Designing a nanobody against a deazaflavin-dependent oxidoreductase

The target is a bacterial deazaflavin-dependent oxidoreductase of the nitroreductase family, possibly one domain of a larger protein.

Target sequence: MSDWNAQVIAEFRANGGKVGGPFEGAPMIIVHAVGAKTGAVREVPLVYLPEDDGTMVIIASAGGAPKHPAWYHNLKANPRIEVEVGTERFAVTAEEIRDEERDLLWERIVAWRPGFGEYQEKTDRIIPLFRLT

Starting nanobody: QVQLQESGGGLVQAGGSLRLSCVASGRTIRFRVMVWFRQAPGKERKFVAAIIGSGTSYAESVKGRFTISRDNAKNTVHLQMNSLKPEDTAVYYCHSQYAFGEEEYWGKGTQVTVSS

Co-folded model of the target and the binder:
């Protein structure tokens, strides 16, 4: 319970969706992922890439961990979810971005925040991306 | 598996300093969020400081007095604690996770006691 995610979420909610420190200036989102087996909701704070059309891209990097994060599997199973951005909470649908579109977008993500490239270098899995619409 | 060993706790007078260390084994800390928490008797664990990459975060009650740092070559995180107050008395726990909640590990804690 007293983990880093809880601290990030508390700061997000207290400050209109902003989180300082290592996330200073980064666009932040809370994803309410629905458990694939249990149906239990898990709140996951993430950095997202905003798109010009109002959609958002989230990155299943998990800091370069060798396996996809649990929320990846939950979003594949339960793609209709709620998110928090700023002070707003609303529904979106998550769709995995694949193939050439994924690779082009990945290049933009790494140019925007090079640390994601370091995460990919650490792991053999191809880091998945989701578009939230 | 990550194992975390804290050290550097002890008894110190108010206004004094201590330096805590947390040595990690089993996995490099380079890509992990490393966090210090503390727990006073009968109270819930509270966030103290975190480091990920070059970024740091501090609880308001310790900002300006505590500094978190890491030595990736020694797989070690430090908490430099200056201007200690009796209210800093607690067991201090080292915590490790990948960003946003994956593979969490906890140390066993080290006692810090600040006398007036």
């Amino acid at each position: 319970m007293s983990d880093w995610n809880a601290q990030v979420i508390a700061e997000f909610r207290a400050n209109g969706g902003k989180v300082g420190g290592p996330f200073e200036g980064a666009p932040m989102i809370i994803v309410h992922a629905v458990g694939a087996k249990t149906g239990a909701v898990r709140e996951v704070p993430l950095v997202y890439l905003p798109e010009d059309d109002g959609t958002m891209v989230i990155i299943a990097s998990a800091g370069g961990a060798p396996k996809h994060p649990a929320w990846y599997h939950n979003l594949k199973a339960n793609p209709r979810i709620e998110v928090e951005v700023g002070t707003e909470r609303f529904a979106v649908t998550a769709e995995e971005i694949r193939d050439e579109e994924r690779d082009l977008l990945w290049e933009r993500i790494v140019a925007w925040r090079p640390g994601f490239g370091e995460y990919q270098e650490k792991t053999d899995r191809i880091i998945p991306l989701f578009r939230l619409t | 598996q990550v194992q975390l060993q804290e050290s550097g706790g002890g008894l110190v007078q108010a206004g004094g300093s201590l330096r805590l260390s947390c040595v990690a084994s089993g996995r490099t800390i380079r890509f992990r969020v490393m966090v210090w928490f503390r727990q006073a008797p009968g109270k819930e664990r509270k966030f103290v400081a975190a480091i990920i990459g070059s970024g740091t975060s501090y609880a308001e009650s310790v900002k300006g007095r505590f500094t978190i740092s890491r030595d990736n070559a020694k797989n070690t995180v430090h908490l430099q604690m200056n201007s200690l107050k009796p209210e800093d008395t607690a067991v201090y726990y080292c915590h490790s996770q990948y960003a946003f909640g994956e593979e969490e590990y906890w140390g066993k804690g080290t006692q810090v006691t600040v006398s007036s």

The target site spans helical residues within D3–V8 and G115–K122, strand residues M28 and P45–V47, and loops at M1–S2, G21–F23 and A62–P66. Numbering runs sequentially along each chain, without antibody conventions. Every structure and binding effect described here is computed rather than measured.

Replacements are always in the nanobody, and each design is compared with the parent sequence, meaning the best so far. The starting nanobody has no reliably predicted position on the target.

1. Problem: What happens with F31G in CDR1 and Y98K in CDR3? Solution: The design comes out behind in the prediction. Two aromatic rings give way to a flexible glycine and a charged lysine, but neither version docks convincingly, so contacts cannot explain the decline.

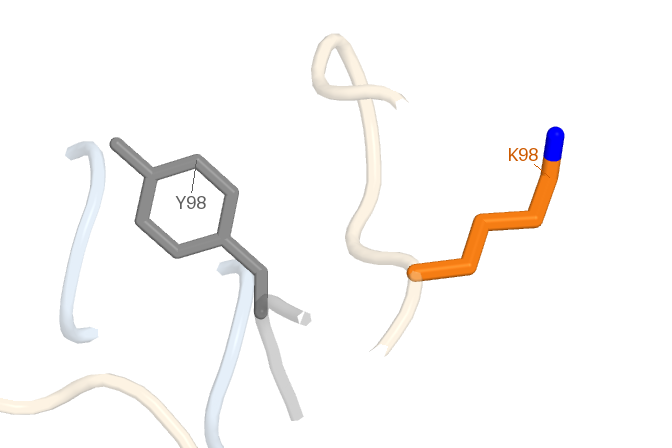
Y98K, with the old binder laid onto the new pose and no target residue near enough to draw; close-ups show old side chains in gray, new ones in orange and target residues in blue. Throughout, dashed lines are the polar contacts of just the one model drawn; a bond that most other predictions lack is treated as absent in the text.

2. Problem: How does V33S in CDR1 fare? Solution: It is a poorer predicted binder. A small hydroxyl side chain replaces a branched hydrophobic one. With placement uncertain before and after, no particular contact can be blamed.

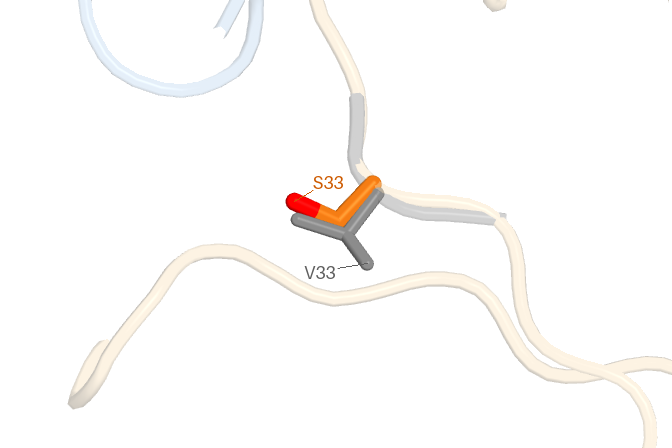
V33S, with the old binder laid onto the new pose and no target residue near enough to draw.

3. Problem: What follows from Y98D and F100K in CDR3? Solution: The calculation disfavors the pair. Trading rings for charges makes the loop more polar, and the binding position remains unresolved. The starting nanobody is still the parent sequence.

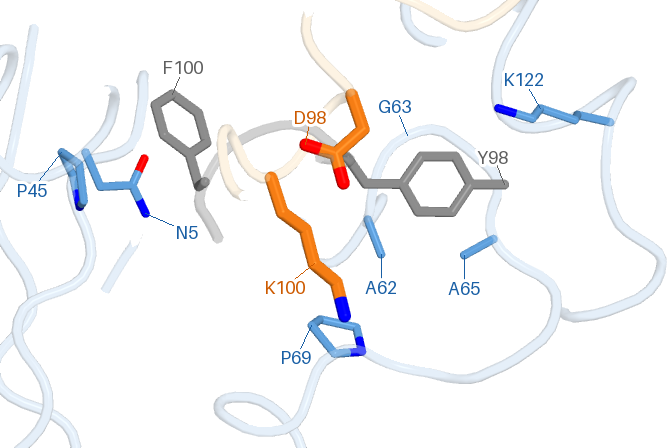
F100K and Y98D, with target N5, P45, A62, G63, A65, P69 and K122.

4. Problem: What does E104G do in CDR3? Solution: This design comes out ahead in the prediction and becomes the parent sequence. The nanobody now takes a defined position, although G104 itself has no consistent partner on the target. Added flexibility or the loss of a negative charge may help in this sequence, but the contacts do not establish why.

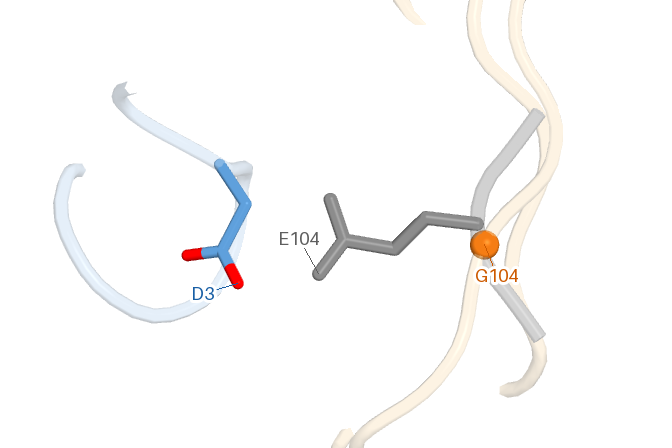
E104G, with target D3.

5. Problem: How do F31R in CDR1 and G55R in CDR2 compare? Solution: They fall far behind in the prediction. In the parent sequence, F31 rests against target Y119 and K122, while G55 grazes target P22. With the arginines, reliable docking disappears. A positive charge beside K122 or crowding near P22 could be responsible.

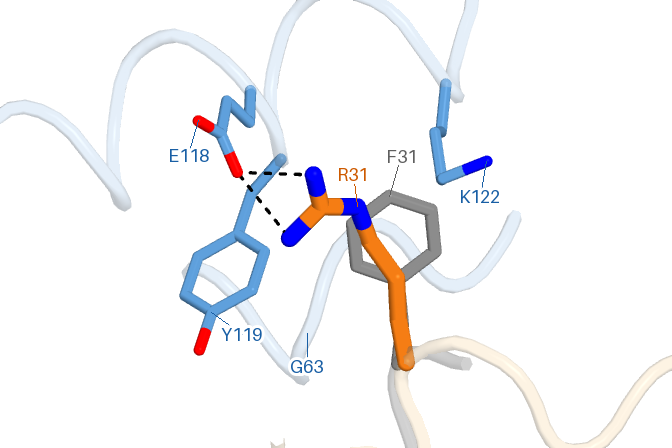
F31R, with target G63, E118, Y119 and K122.

6. Problem: What comes of F31Y in CDR1 with A99L in CDR3? Solution: The result is a better predicted binder, and both replacements carry forward. Y31 keeps target K122 but leaves Y119. Where A99 only brushes target W4, A62 and G63, L99 nestles against W4, F23 and Y119, plausibly filling hydrophobic space among their rings. Elsewhere, nanobody F37 meets target W4, nanobody R45 forms a salt bridge with target D3, and the F100 backbone hydrogen-bonds to target N5. Neither replacement can be credited alone.

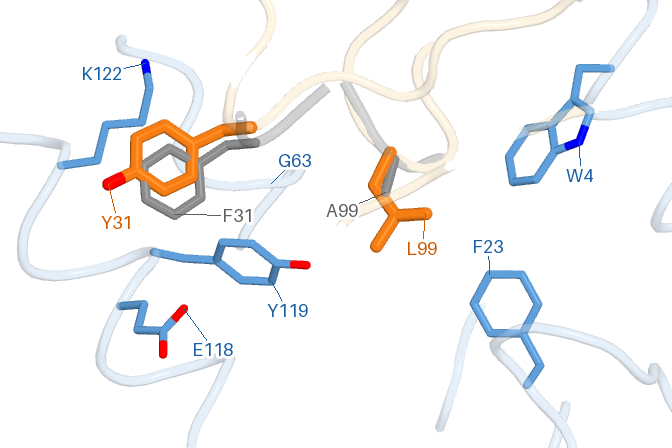
A99L and F31Y, with target W4, F23, G63, E118, Y119 and K122.

7. Problem: What is the effect of Y31I in CDR1 and Y98F in CDR3? Solution: The pair is strongly disfavored by the calculation. Y31 lies against target K122 and Y98 against target A65 and P66 in the parent sequence, but the new design cannot be placed reliably. Both hydroxyls go and position 31 gains a branch near the backbone; these contacts do not reveal which change matters.

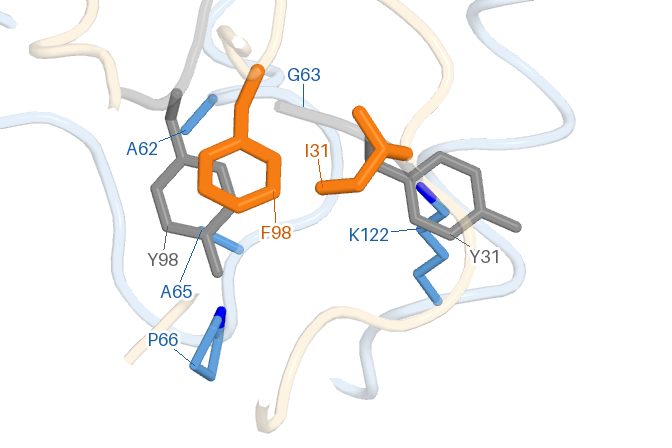
Y98F and Y31I, with target A62, G63, A65, P66 and K122.

8. Problem: How does CDR3 respond to Y98E, G101N and E102S? Solution: The design is a poorer predicted binder. E98 retains target A65 but loses P66. The backbone hydrogen bond from G101 to target N5 gives way to light contact, and S102 skims target D3 and N5 instead of the glutamate's loose neighbors. Nanobody R45 and Q97 lose their bonds to target D3 and S2, respectively. Although nanobody Y31 gains target Y119 and F37 shifts from target W4 to S2, the lost polar bonds probably count for more.

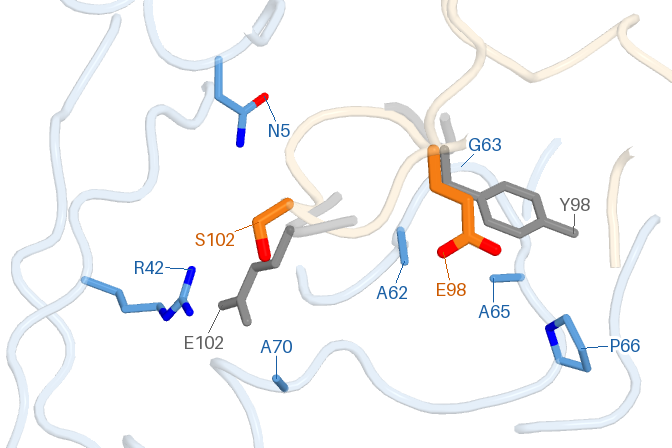
Y98E and E102S, with target N5, R42, A62, G63, A65, P66 and A70.

9. Problem: What about E102A alone in CDR3? Solution: It comes out far behind in the prediction. E102 lightly touches target M1, S2, R42, A70 and W71, whereas alanine only grazes S2. The salt bridge from nanobody R45 to target D3 disappears, as in the design containing E102S. The glutamate may help orient the loop or complement target R42, though such faint contacts hardly explain so large a drop.

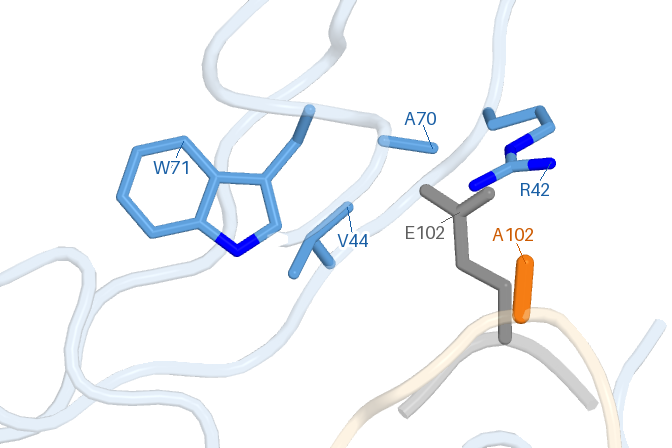
E102A, with target R42, V44, A70 and W71.

10. Problem: What happens when Y31F in CDR1 joins Q97L in CDR3? Solution: The calculation heavily disfavors the design, and its docking becomes uncertain. In the parent sequence, Y31 contacts target K122, while Q97 hydrogen-bonds to target S2 and N5 and leans on W4. Leucine's side chain cannot make those bonds. Since F31 appears in an earlier docked design, Q97L is the likelier cause, though it is not tested alone.

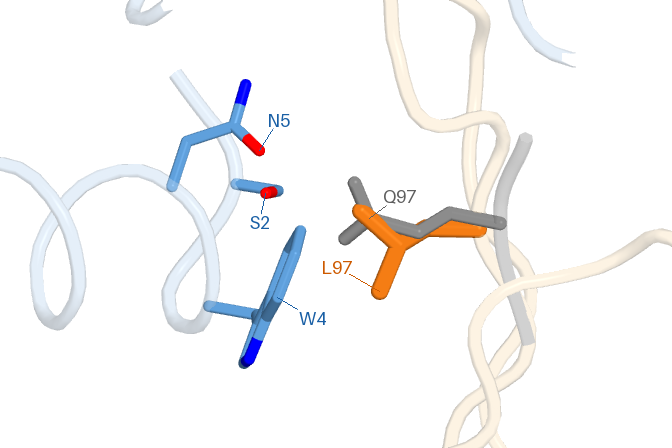
Q97L, with the variant laid onto the earlier design's pose, beside target S2, W4 and N5.

11. Problem: How do Y31L in CDR1, A50V in CDR2 and L99I in CDR3 fare together? Solution: They are favored by the calculation, giving a new parent sequence. L31 adds target E118 to its contact with K122. V50 offers target W4 more hydrophobic surface than alanine does, while I99 keeps target F23 and Y119 but leaves W4. Nanobody I52 now reaches W4, and nanobody R30 forms a salt bridge with E118. The gain may reflect a closer fit at both helices.

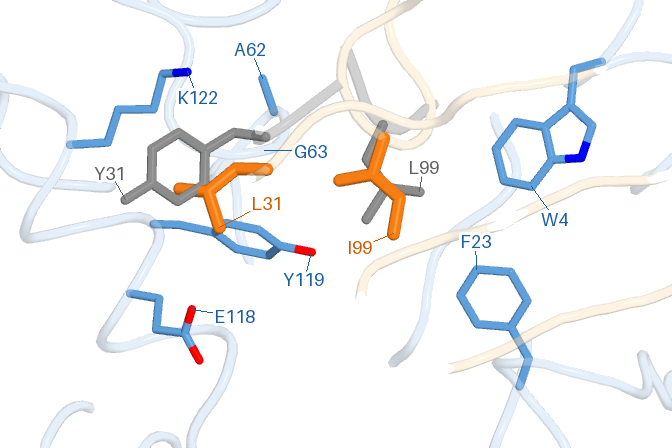
L99I and Y31L, with target W4, F23, A62, G63, E118, Y119 and K122.

12. Problem: What does V33T do in CDR1? Solution: It yields a much poorer predicted binder. V33 sits against target W4, which threonine hardly reaches. Nanobody I52 and F100 also lose W4, and I99 loses target Y119. Threonine is about valine's size but swaps a methyl for a hydroxyl, suggesting that the tryptophan needs a nonpolar neighbor here. The earlier V33S result agrees.

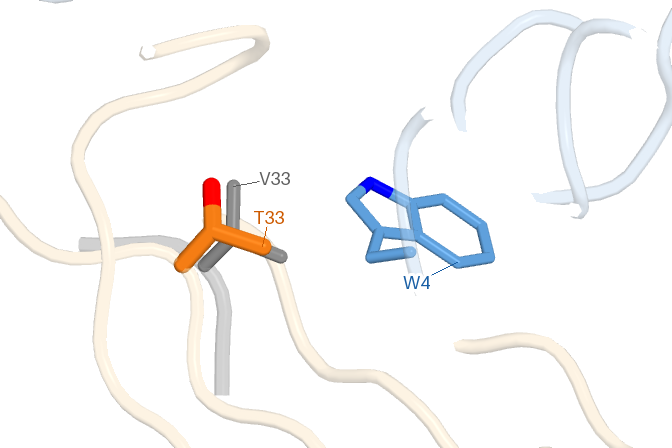
V33T, with target W4.

13. Problem: What follows from I99V and G101R in CDR3? Solution: The prediction puts this design far behind. The shorter V99 contacts target G63 instead of F23 and Y119. R101 lies against target A62 and P69, without glycine's backbone hydrogen bond to N5, and nanobody E102 loses a hydrogen bond to the target A70 backbone. Asparagine at 101 also lacks the N5 bond, so this turn may need glycine's compactness, though neither change is isolated.

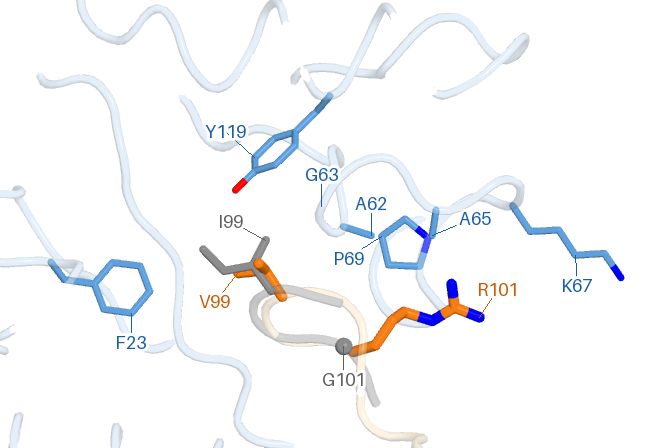
G101R and I99V, with target F23, A62, G63, A65, K67, P69 and Y119.

14. Problem: What comes of V50I in CDR2 with Y98W and F100E in CDR3? Solution: The combination is sharply disfavored by the calculation, leaving no dependable placement. In the parent sequence, V50 meets target W4, and Y98 covers target G63, A65 and P66. F100 sits among target W4, V8, F23, P45 and L46, its backbone bonded to N5. Glutamate is probably ill suited to that hydrophobic pocket, but the two enlarged side chains could also crowd the interface.

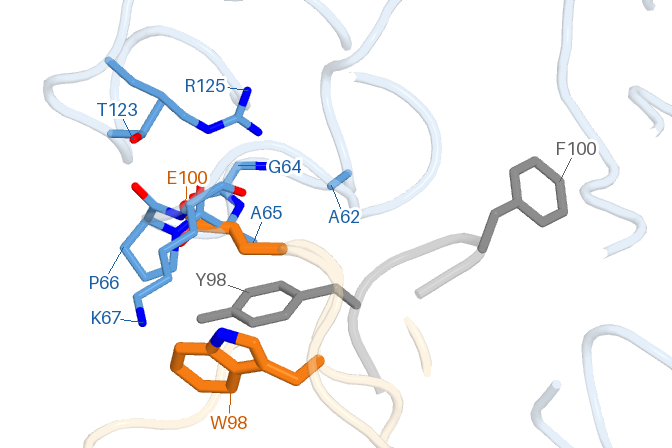
F100E and Y98W, with the variant laid onto the earlier design's pose, beside target A62, G64, A65, P66, K67, T123 and R125.

15. Problem: How do G53R in CDR2 and G104E in CDR3 compare? Solution: This is a better predicted binder and becomes the parent sequence. Neither glycine has a lasting target contact. R53 forms a salt bridge with target E118 and both touches and hydrogen-bonds to target Y119 and the G115 backbone. The restored E104 rests on target S2, so glutamate is tolerated in this setting. Nanobody F100 gains target M28, while G101 loses its bond to target N5. The arginine's reach and charge plausibly help, but its share is unknown.

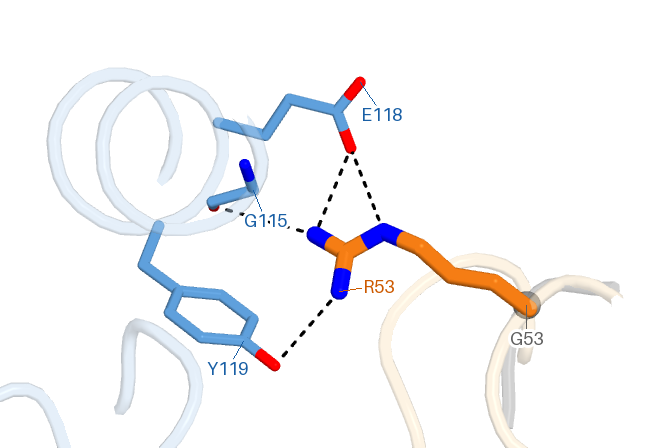
G53R, with target G115, E118 and Y119.

16. Problem: What is the effect of R32D in CDR1 with I99L in CDR3? Solution: The design comes out ahead in the prediction, and both replacements stay. R32 has no regular partner, whereas D32 forms a salt bridge with target K122. L99 keeps target F23 and Y119 but gives up W4, which I99 touches in the parent sequence. Nanobody G101 regains its bond to target N5, and E104 hydrogen-bonds to the target D3 backbone despite their like charges. Contacts from nanobody R53, Y98 and F100 to target Y119, G63 and M28, respectively, fade. Matching K122's charge is a plausible, unisolated source of the gain.

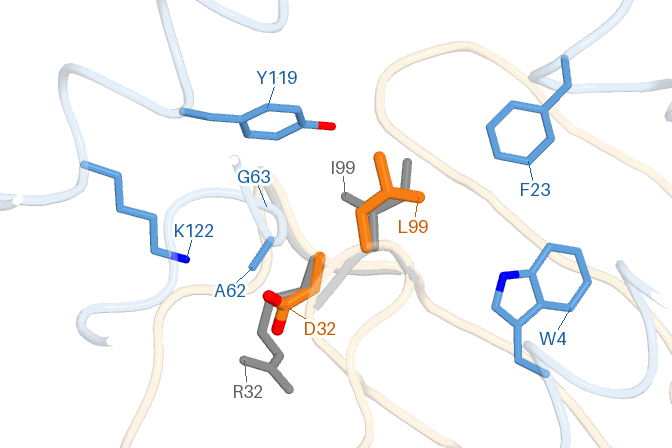
I99L and R32D, with target W4, F23, A62, G63, Y119 and K122.

Design 16 is the best overall, a far better predicted binder than the start, with a confidently modelled interface. Its net replacements are F31L, R32D, A50V, G53R and A99L.

Final nanobody: QVQLQESGGGLVQAGGSLRLSCVASGRTIRLDVMVWFRQAPGKERKFVAVIIRSGTSYAESVKGRFTISRDNAKNTVHLQMNSLKPEDTAVYYCHSQYLFGEEEYWGKGTQVTVSS

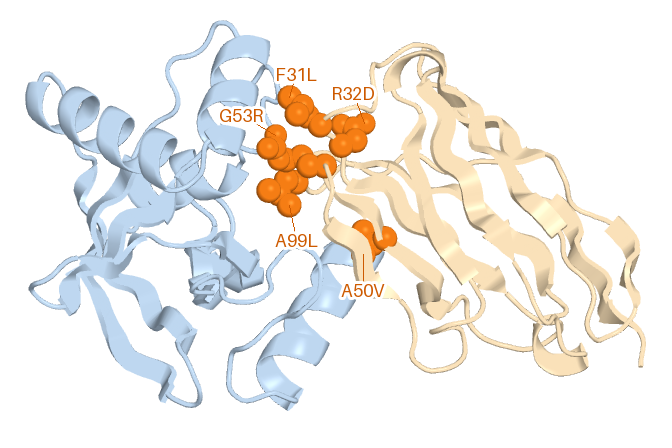
The final complex, with the target pale blue, the binder pale orange and side chains that differ from the start as orange spheres.

For this target, the predictions favor nonpolar side chains around W4, supplied by nanobody V33, V35, F47 and V50. They favor leucine or isoleucine at 99 against target F23 and Y119, F100 in the neighboring hydrophobic pocket, and Y98 over target A65 and P66. Nanobody Q97 and the backbones of F100 and G101 provide hydrogen bonds at target S2 and N5, with E102 alongside. At the other helix, the favored design sets L31 against the target, pairs R30 and R53 with target E118, and pairs D32 with target K122.

The clearest changes to avoid, according to the predictions, are a hydroxyl side chain at nanobody position 33 and alanine at 102. Charges at 100, side chains at 101, and replacing Q97 or Y98 also accompany poorer predicted binding, though always alongside other replacements.